Engineer: The target is a ubiquinone-binding protein from Alphaproteobacteria.

Target sequence: MRYEESRIINHTPVNLFNLVSDVNKYPEFLPWCKGARVKNIRDNVFEADLIIGFKIYKEIYSSRIYLDDTNNKIYVEYKDGPFEYLENSWVFKKNNNGCKVEFMVDFKFKSIFLQTIMETLFSEAVRRMVKAFENRANQLYS

Starting binder sequence: MSKKKLKKARKEIKEMAEEAEKKAEESNVSPALLEMLGMMQLMMALAPIILGLMEEEEEEEEEQ

Computed backbone of the complex, before any changes:
Amino acid sequence: MRYEESRIINHTPVNLFNLVSDVNKYPEFLPWCKGARVKNIRDNVFEADLIIGFKIYKEIYSSRIYLDDTNNKIYVEYKDGPFEYLENSWVFKKNNNGCKVEFMVDFKFKSIFLQTIMETLFSEAVRRMVKAFENRANQLYS
Amino acid sequence: MSKKKLKKARKEIKEMAEEAEKKAEESNVSPALLEMLGMMQLMMALAPIILGLMEEEEEEEEEQ
């Protein structure tokens, strides 16, 4: 399953590139990330382990992150876990006073049953997540 | 997966969203970026929930 989206965000391309690439900070601001470990740093490539979950339900996701800080691009591929494959990319482009963020994710679960159930639940889950984050945006304008 | 387990999964999704709202209130990260990063994390968090509920259903059927 492949999903692509772009948005304009009022921050510089370099600042957004740094925020997304600084995986050690994810537990500080992402709600279901319980821990992060960065390892095997070499040039513009590193590996990361993320502990992601809710209540007793947890999984460790291992990834390899490829950074292109000249063009403000990030490519991530995941190994292990419930995915047969999971990859995503980010491109941060200057756009007037802000940044056009281009996001892609492409994934497939090992289990067809997991895939089917995920497809049934995902739209509701995304809608609730979006509403939760938009409530914060409304507070910023108060 | 049974309707009962799907209803339980939807309850967990509602509670996950409540946790996300609370975390976002503590954060200086823009809501738009949180949504894009959060989509990846949401899939990753939901997968073990669904798998756990599927395993519970299988265990209940074997006990009969």

Analyst: All the structures and binding effects discussed here are predicted, not measured.

Engineer: What happens when the binder takes A20I and E35D together?

Analyst: Predicted affinity falls sharply, so the starting design remains the incumbent. In binder helix 1, Ile20 keeps the alanine's contacts with target Pro31 and Trp32 but trades Phe133 for Met129. In helix 2, the shorter Asp35 retains the salt bridge to target Arg7 but loses Val130. Binder Met16 also loses its backbone hydrogen bond to target Trp32, perhaps through crowding by isoleucine, though either substitution could be responsible.

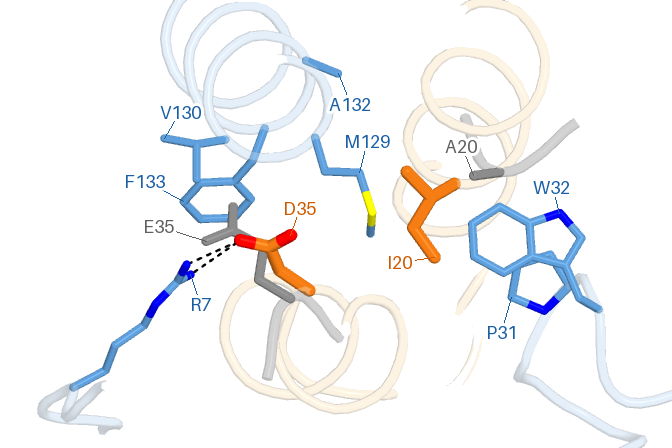
E35D and A20I near target Arg7, Pro31, Trp32 and Phe133, with old side chains gray, new ones orange and target residues blue. The close-ups each come from a single predicted structure, whose polar contacts are dashed; the description keeps to bonds found in a majority of the models.

Engineer: How about V29L with M44I?

Analyst: This mutant is predicted to impair binding severely. Leu29, in the binder's loop, touches target Leu19 and Phe29 just as valine does. In helix 2, Ile44 keeps target Ile52 and Tyr61, but loses Tyr78 and the backbone hydrogen bond to Tyr61. A side chain that branches next to the backbone may fit poorly there, although the loop substitution could also contribute.

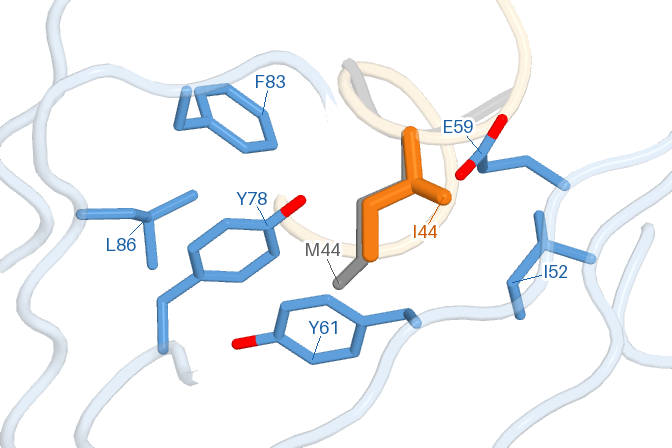
M44I among target Ile52, Tyr61 and Tyr78.

Engineer: What do A24W and I49V do?

Analyst: Predicted binding is reduced. In binder helix 1, Ala24 rests against target Phe133 and Arg136, with a backbone hydrogen bond to the arginine. Tryptophan gives up Arg136, reaching target Pro31 and Met129 and hydrogen bonding to the Phe29 backbone. In helix 2, the smaller Val49 keeps target Tyr57 but loses Phe54. The new contacts apparently fail to offset the cost at one or both sites.

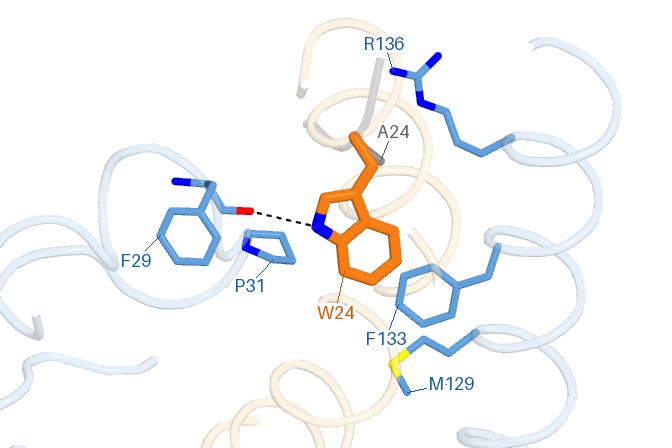
A24W with target Phe29, Pro31, Met129, Phe133 and Arg136.

Engineer: And L42P alone?

Analyst: It is predicted to be very harmful. Binder Leu42 sits in the middle of helix 2, surrounded by target Trp32, Phe122, Ala125, Val126 and Met129. The mutant cannot be placed reliably on the target, so its contacts are unknown. Proline lacks the backbone hydrogen a helix needs, and probably disrupts the helix while also removing hydrophobic bulk.

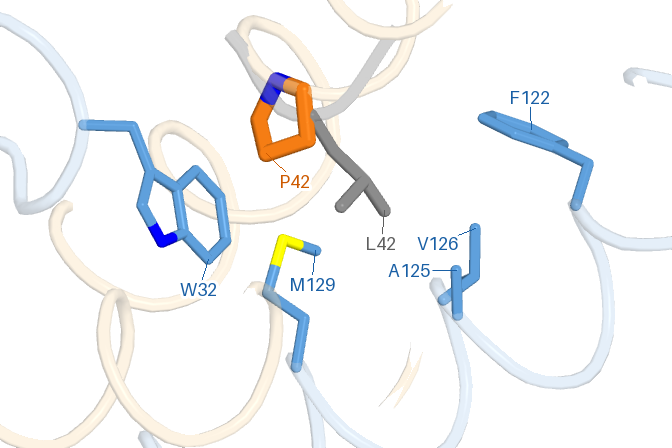
L42P laid onto the incumbent's pose, near target Trp32, Phe122, Val126 and Met129.

Engineer: What does L46A do, one turn further along?

Analyst: Predicted affinity falls steeply. Binder Leu46 lies against target Met118, while the alanine mutant has no dependable bound arrangement. That modest contact hardly explains so large an effect, but leucine may fill a hydrophobic space that a methyl group leaves open.

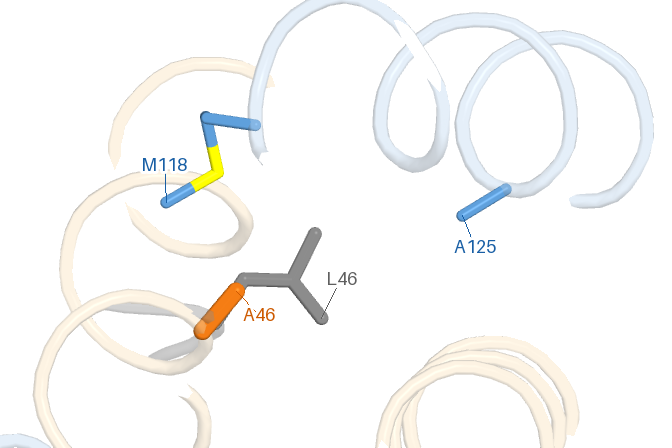
L46A beside target Met118 and Ala125.

Engineer: What about S30P?

Analyst: Predicted binding is improved, and this mutant becomes the incumbent. Ser30, in the binder's loop just before helix 2, only grazes target Ile9, whereas proline settles against both Ile9 and His11. Its ring offers more nonpolar surface, and its rigidity may steady the entry into the helix, a much more natural place for proline than a helix's middle.

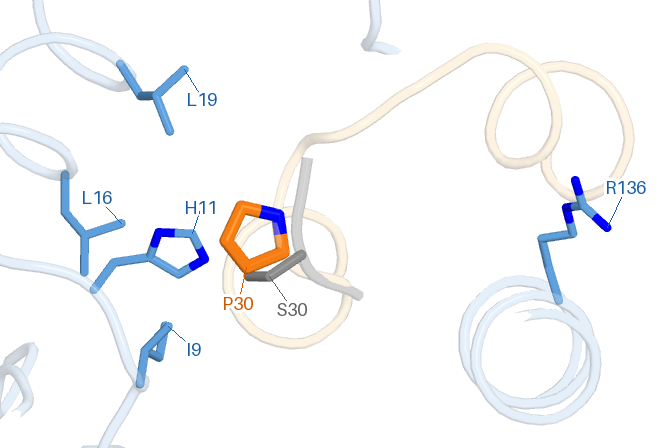
S30P near target Ile9, His11, Leu16 and Leu19.

Engineer: With Pro30 carried forward, how do E12F and L51R fare?

Analyst: Predicted binding is essentially unchanged, so neither is kept. In binder helix 1, Phe12 gives up the glutamate's salt bridge to target Lys55 but spreads across Phe54, Lys55 and Tyr57. In helix 2, Arg51 loses the leucine's contact with target Leu114 and merely brushes Pro82. A gain and a loss may cancel, or both substitutions may matter little.

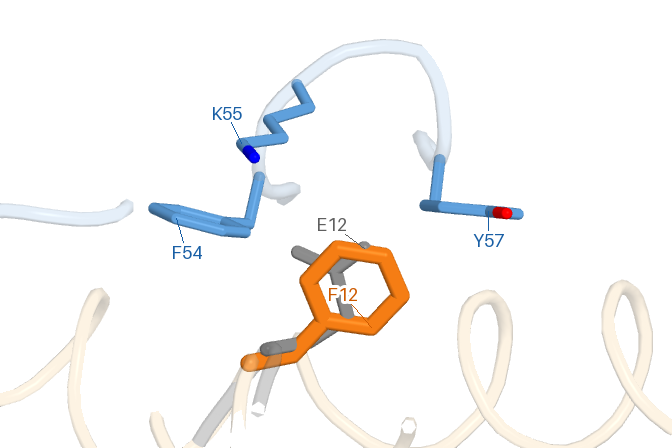
E12F with target Phe54, Lys55 and Tyr57.

Engineer: And K14D together with G38M?

Analyst: The pair is predicted to be harmless, though it does not displace the incumbent. In binder helix 1, Asp14 forms a salt bridge with target Arg128, where lysine puts like charges together. In helix 2, Gly38 scarcely reaches target Trp32 and Met129, while methionine meets Pro31 and Phe133. These apparent gains may be offset elsewhere, since binder Ala20 loses target Phe133 and binder Lys23 loses its hydrogen bond to the target's Pro27 backbone.

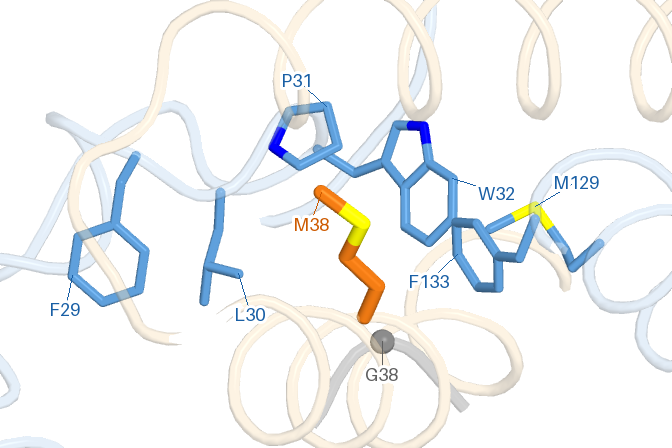
G38M among target Pro31, Trp32, Met129 and Phe133.

Engineer: What comes of L6A and L51Y?

Analyst: Predicted binding is greatly reduced. In binder helix 1, Leu6 touches target Leu121, but alanine finds no lasting partner. In helix 2, Tyr51 keeps target Leu114 and adds Pro82, while nearby binder Met54 loses target Ile117. Thinner hydrophobic cover over that target helix is a plausible cause, but the effects of the two substitutions cannot be separated.

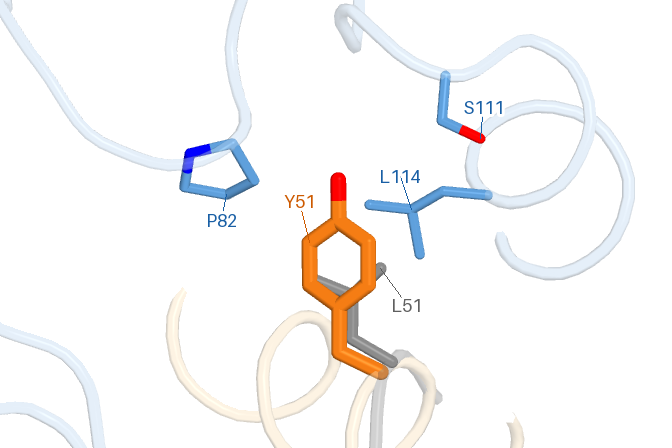
L51Y near target Pro82, Ser111 and Leu114.

Engineer: How does the mutant with E12Y and P48A compare?

Analyst: Predicted affinity rises, and both substitutions join Pro30 in the incumbent. Binder Tyr12 exchanges the salt bridge to target Lys55 for packing across Phe54, Lys55 and Tyr57. In helix 2, Ala48 keeps target Lys58 and Glu59 but loses Tyr57, while binder Ala45 and Leu46 gain target Gly53 and Leu121, respectively. Removing a proline may let the helix seat more comfortably. Phenylalanine at position 12 makes the same contacts in a mutant with no net gain, which fits that idea without proving it.

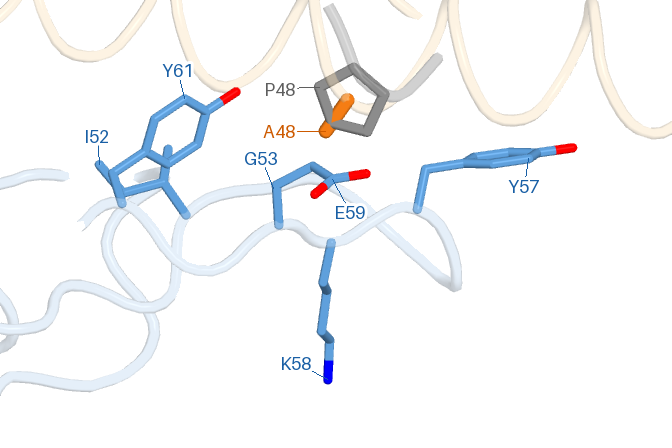
P48A beside target Gly53, Tyr57, Lys58 and Glu59.

Engineer: On that background, what does L33W do?

Analyst: It is predicted to impair binding. Leu33, early in binder helix 2, nestles among target Ile9, Leu19 and Val20. Tryptophan trades Ile9 for Leu16, and binder Leu37 loses touch with target Val20. The large, flat ring probably suits this aliphatic patch less well than leucine does.

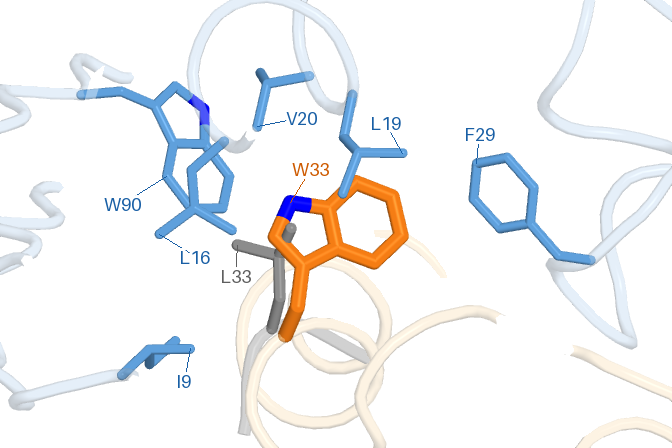
L33W among target Ile9, Leu16, Leu19 and Val20.

Engineer: What about E57D?

Analyst: Predicted affinity stays about level, and the incumbent stands. Position 57 lies toward the far end of binder helix 2, where neither side chain holds a persistent contact with the target. Shortening it while keeping the charge presumably leaves the interface alone.

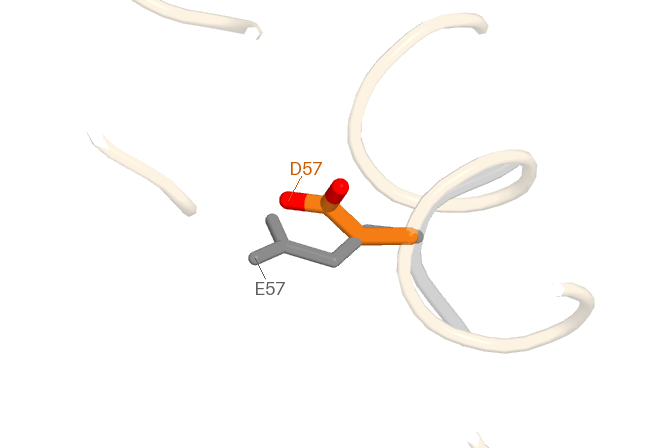
E57D, with no target residue close enough to be drawn.

Engineer: And Y12L combined with M44L?

Analyst: Together they are predicted to be harmless, and neither is adopted. Binder Leu12 keeps target Phe54 and Tyr57 but loses Lys55. Binder Leu44 preserves the methionine's contacts with target Ile52, Tyr61 and Tyr78, including the backbone hydrogen bond to Tyr61, and adds Phe83. Leucine thus seems a closer stand-in for methionine here than isoleucine, although each comes with a second substitution.

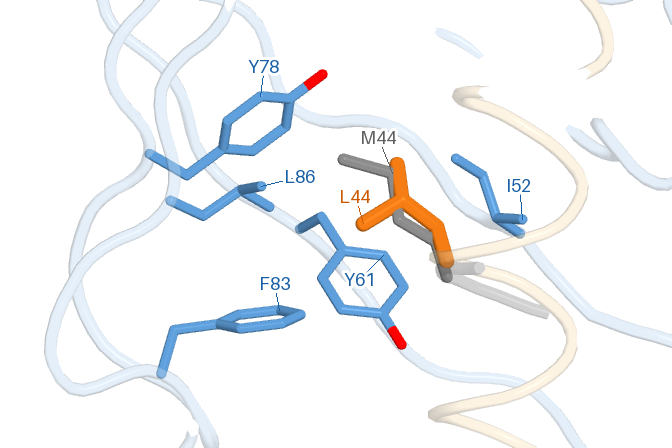
M44L with target Ile52, Tyr61, Tyr78 and Phe83.

Engineer: How does A17V turn out?

Analyst: Predicted binding is about the same, so alanine stays. In binder helix 1, valine retains the contact with target Arg128 and adds Met129. Meanwhile, binder Glu19 loses its salt bridge to target Lys34 and its contact with Phe54. There appears to be room for a slightly larger residue, with no net benefit.

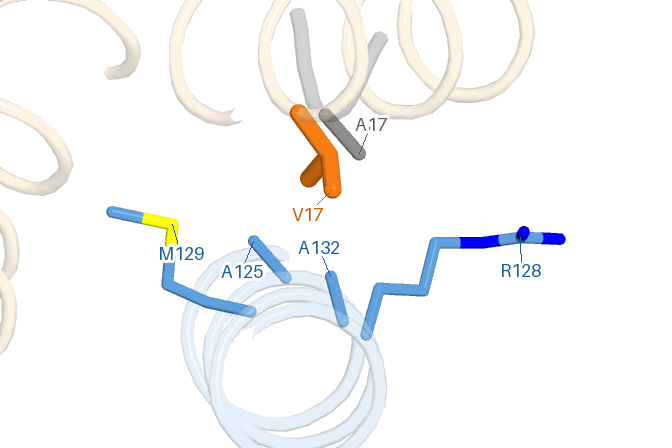
A17V near target Ala125, Arg128, Met129 and Ala132.

Engineer: What is the effect of L34V?

Analyst: Predicted affinity falls. In binder helix 2, Leu34 spans target Phe29 and Phe133, but valine reaches only Phe133. Binder Met36 and Met39 also lose target Phe103 and Phe122, respectively. Valine is probably too short to bridge the two rings, and it is generally less comfortable in a helix.

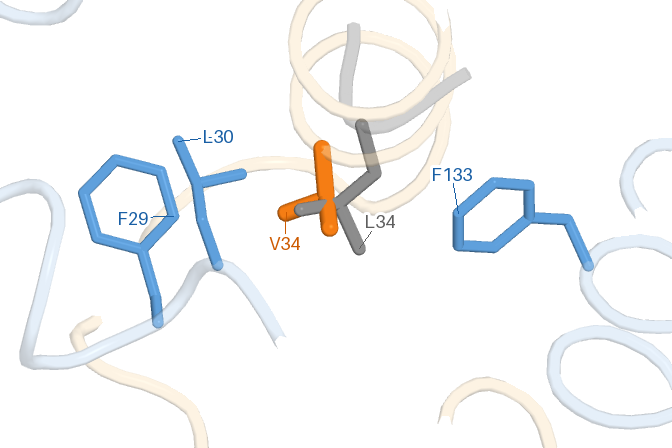
L34V with target Phe29, Leu30 and Phe133.

Engineer: What happens with M40Q?

Analyst: It leaves predicted binding largely unchanged, and methionine is retained. In binder helix 2, Met40 lies against target Tyr78, Leu86, Asn88, Phe103 and Val105, all on strands. Glutamine replaces that packing with hydrogen bonds to Tyr78 and Asn88. Those polar partners probably compensate for the lost hydrophobic contact.

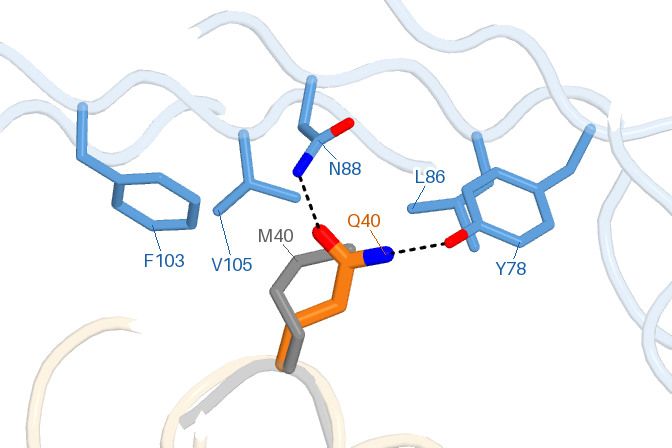
M40Q among target Tyr78, Leu86, Asn88, Phe103 and Val105.

Engineer: And M16I?

Analyst: That substitution is predicted to be harmful. In binder helix 1, isoleucine still touches target Trp32 and Phe54, but the backbone hydrogen bond to Trp32 disappears, as does the salt bridge from binder Glu19 to target Lys34. Branching near the backbone may keep the helix from sitting as it does with flexible methionine.

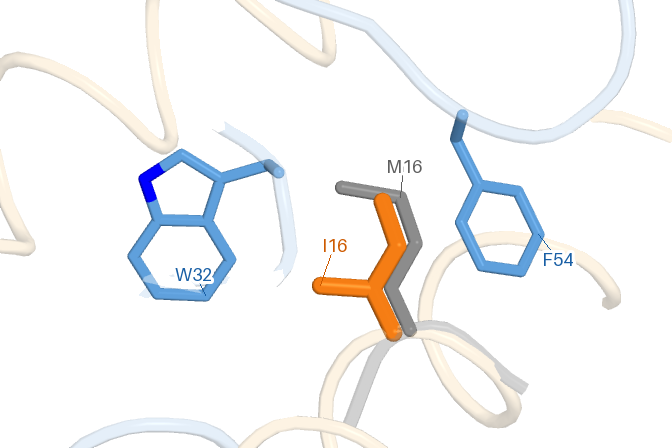
M16I beside target Trp32 and Phe54.

Engineer: What does L37A do?

Analyst: Predicted affinity hardly moves, and the incumbent is kept. In binder helix 2, Leu37 contacts target Val20, Tyr26, Phe29, Leu30 and Trp90, whereas alanine keeps only Leu30 and Trp90. Binder Leu33 newly reaches target Trp90 and may partly compensate, but the contacts do not fully explain this tolerance.

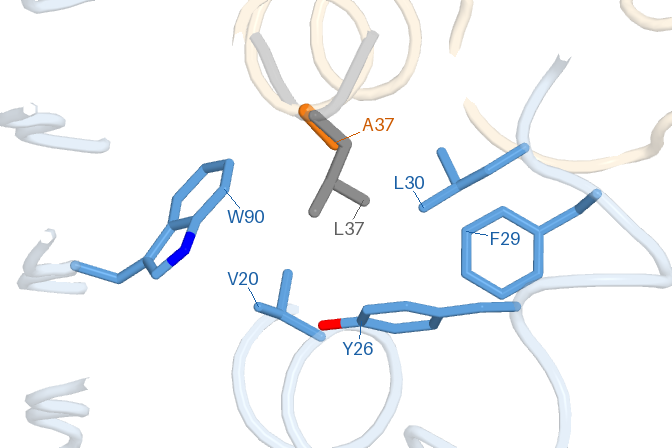
L37A among target Val20, Tyr26, Phe29, Leu30 and Trp90.

Engineer: Which design comes out best overall?

Analyst: It is the incumbent carrying E12Y, S30P and P48A, which has improved predicted binding over the start and a confidently modelled interface.

Final binder sequence: MSKKKLKKARKYIKEMAEEAEKKAEESNVPPALLEMLGMMQLMMALAAIILGLMEEEEEEEEEQ

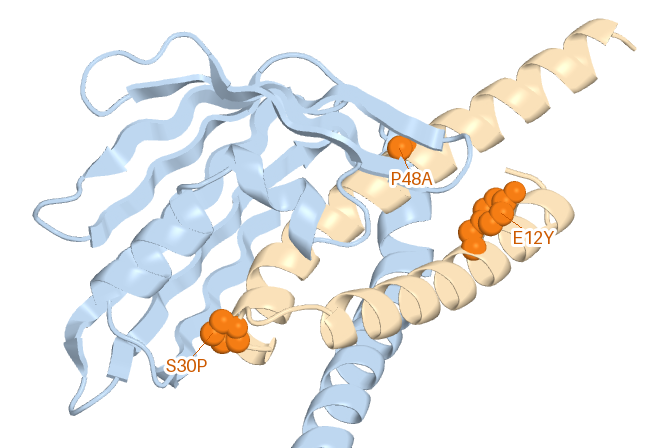
The final complex, with the target pale blue, the binder pale orange and the side chains from E12Y, S30P and P48A as orange spheres.

Engineer: So what does this target want from a binder?

Analyst: The predictions favor an unbroken, largely hydrophobic helix 2. Single substitutions support leucine at binder positions 33, 34, 42 and 46, facing the target's aliphatic patch around Leu19, its Phe29 and Phe133 rings, its Trp32 region and its Met118, respectively. Extensive contact does not always make a residue essential, since binder position 37 accepts alanine and position 40 accepts a hydrogen-bonding glutamine. Position 44 appears to suit methionine or leucine.

Elsewhere in the binder, they favor proline at loop position 30 and methionine at 16, beside target Trp32. Tyr12, lying on target Phe54 and Tyr57, is favored jointly with Ala48, though an aromatic ring at 12 may not be required.

They argue against proline at binder position 42, alanine at 46, tryptophan at 33, valine at 34 and isoleucine at 16. The pairs A20I with E35D, V29L with M44I, A24W with I49V, and L6A with L51Y are also predicted to impair binding, with the share of each substitution unresolved.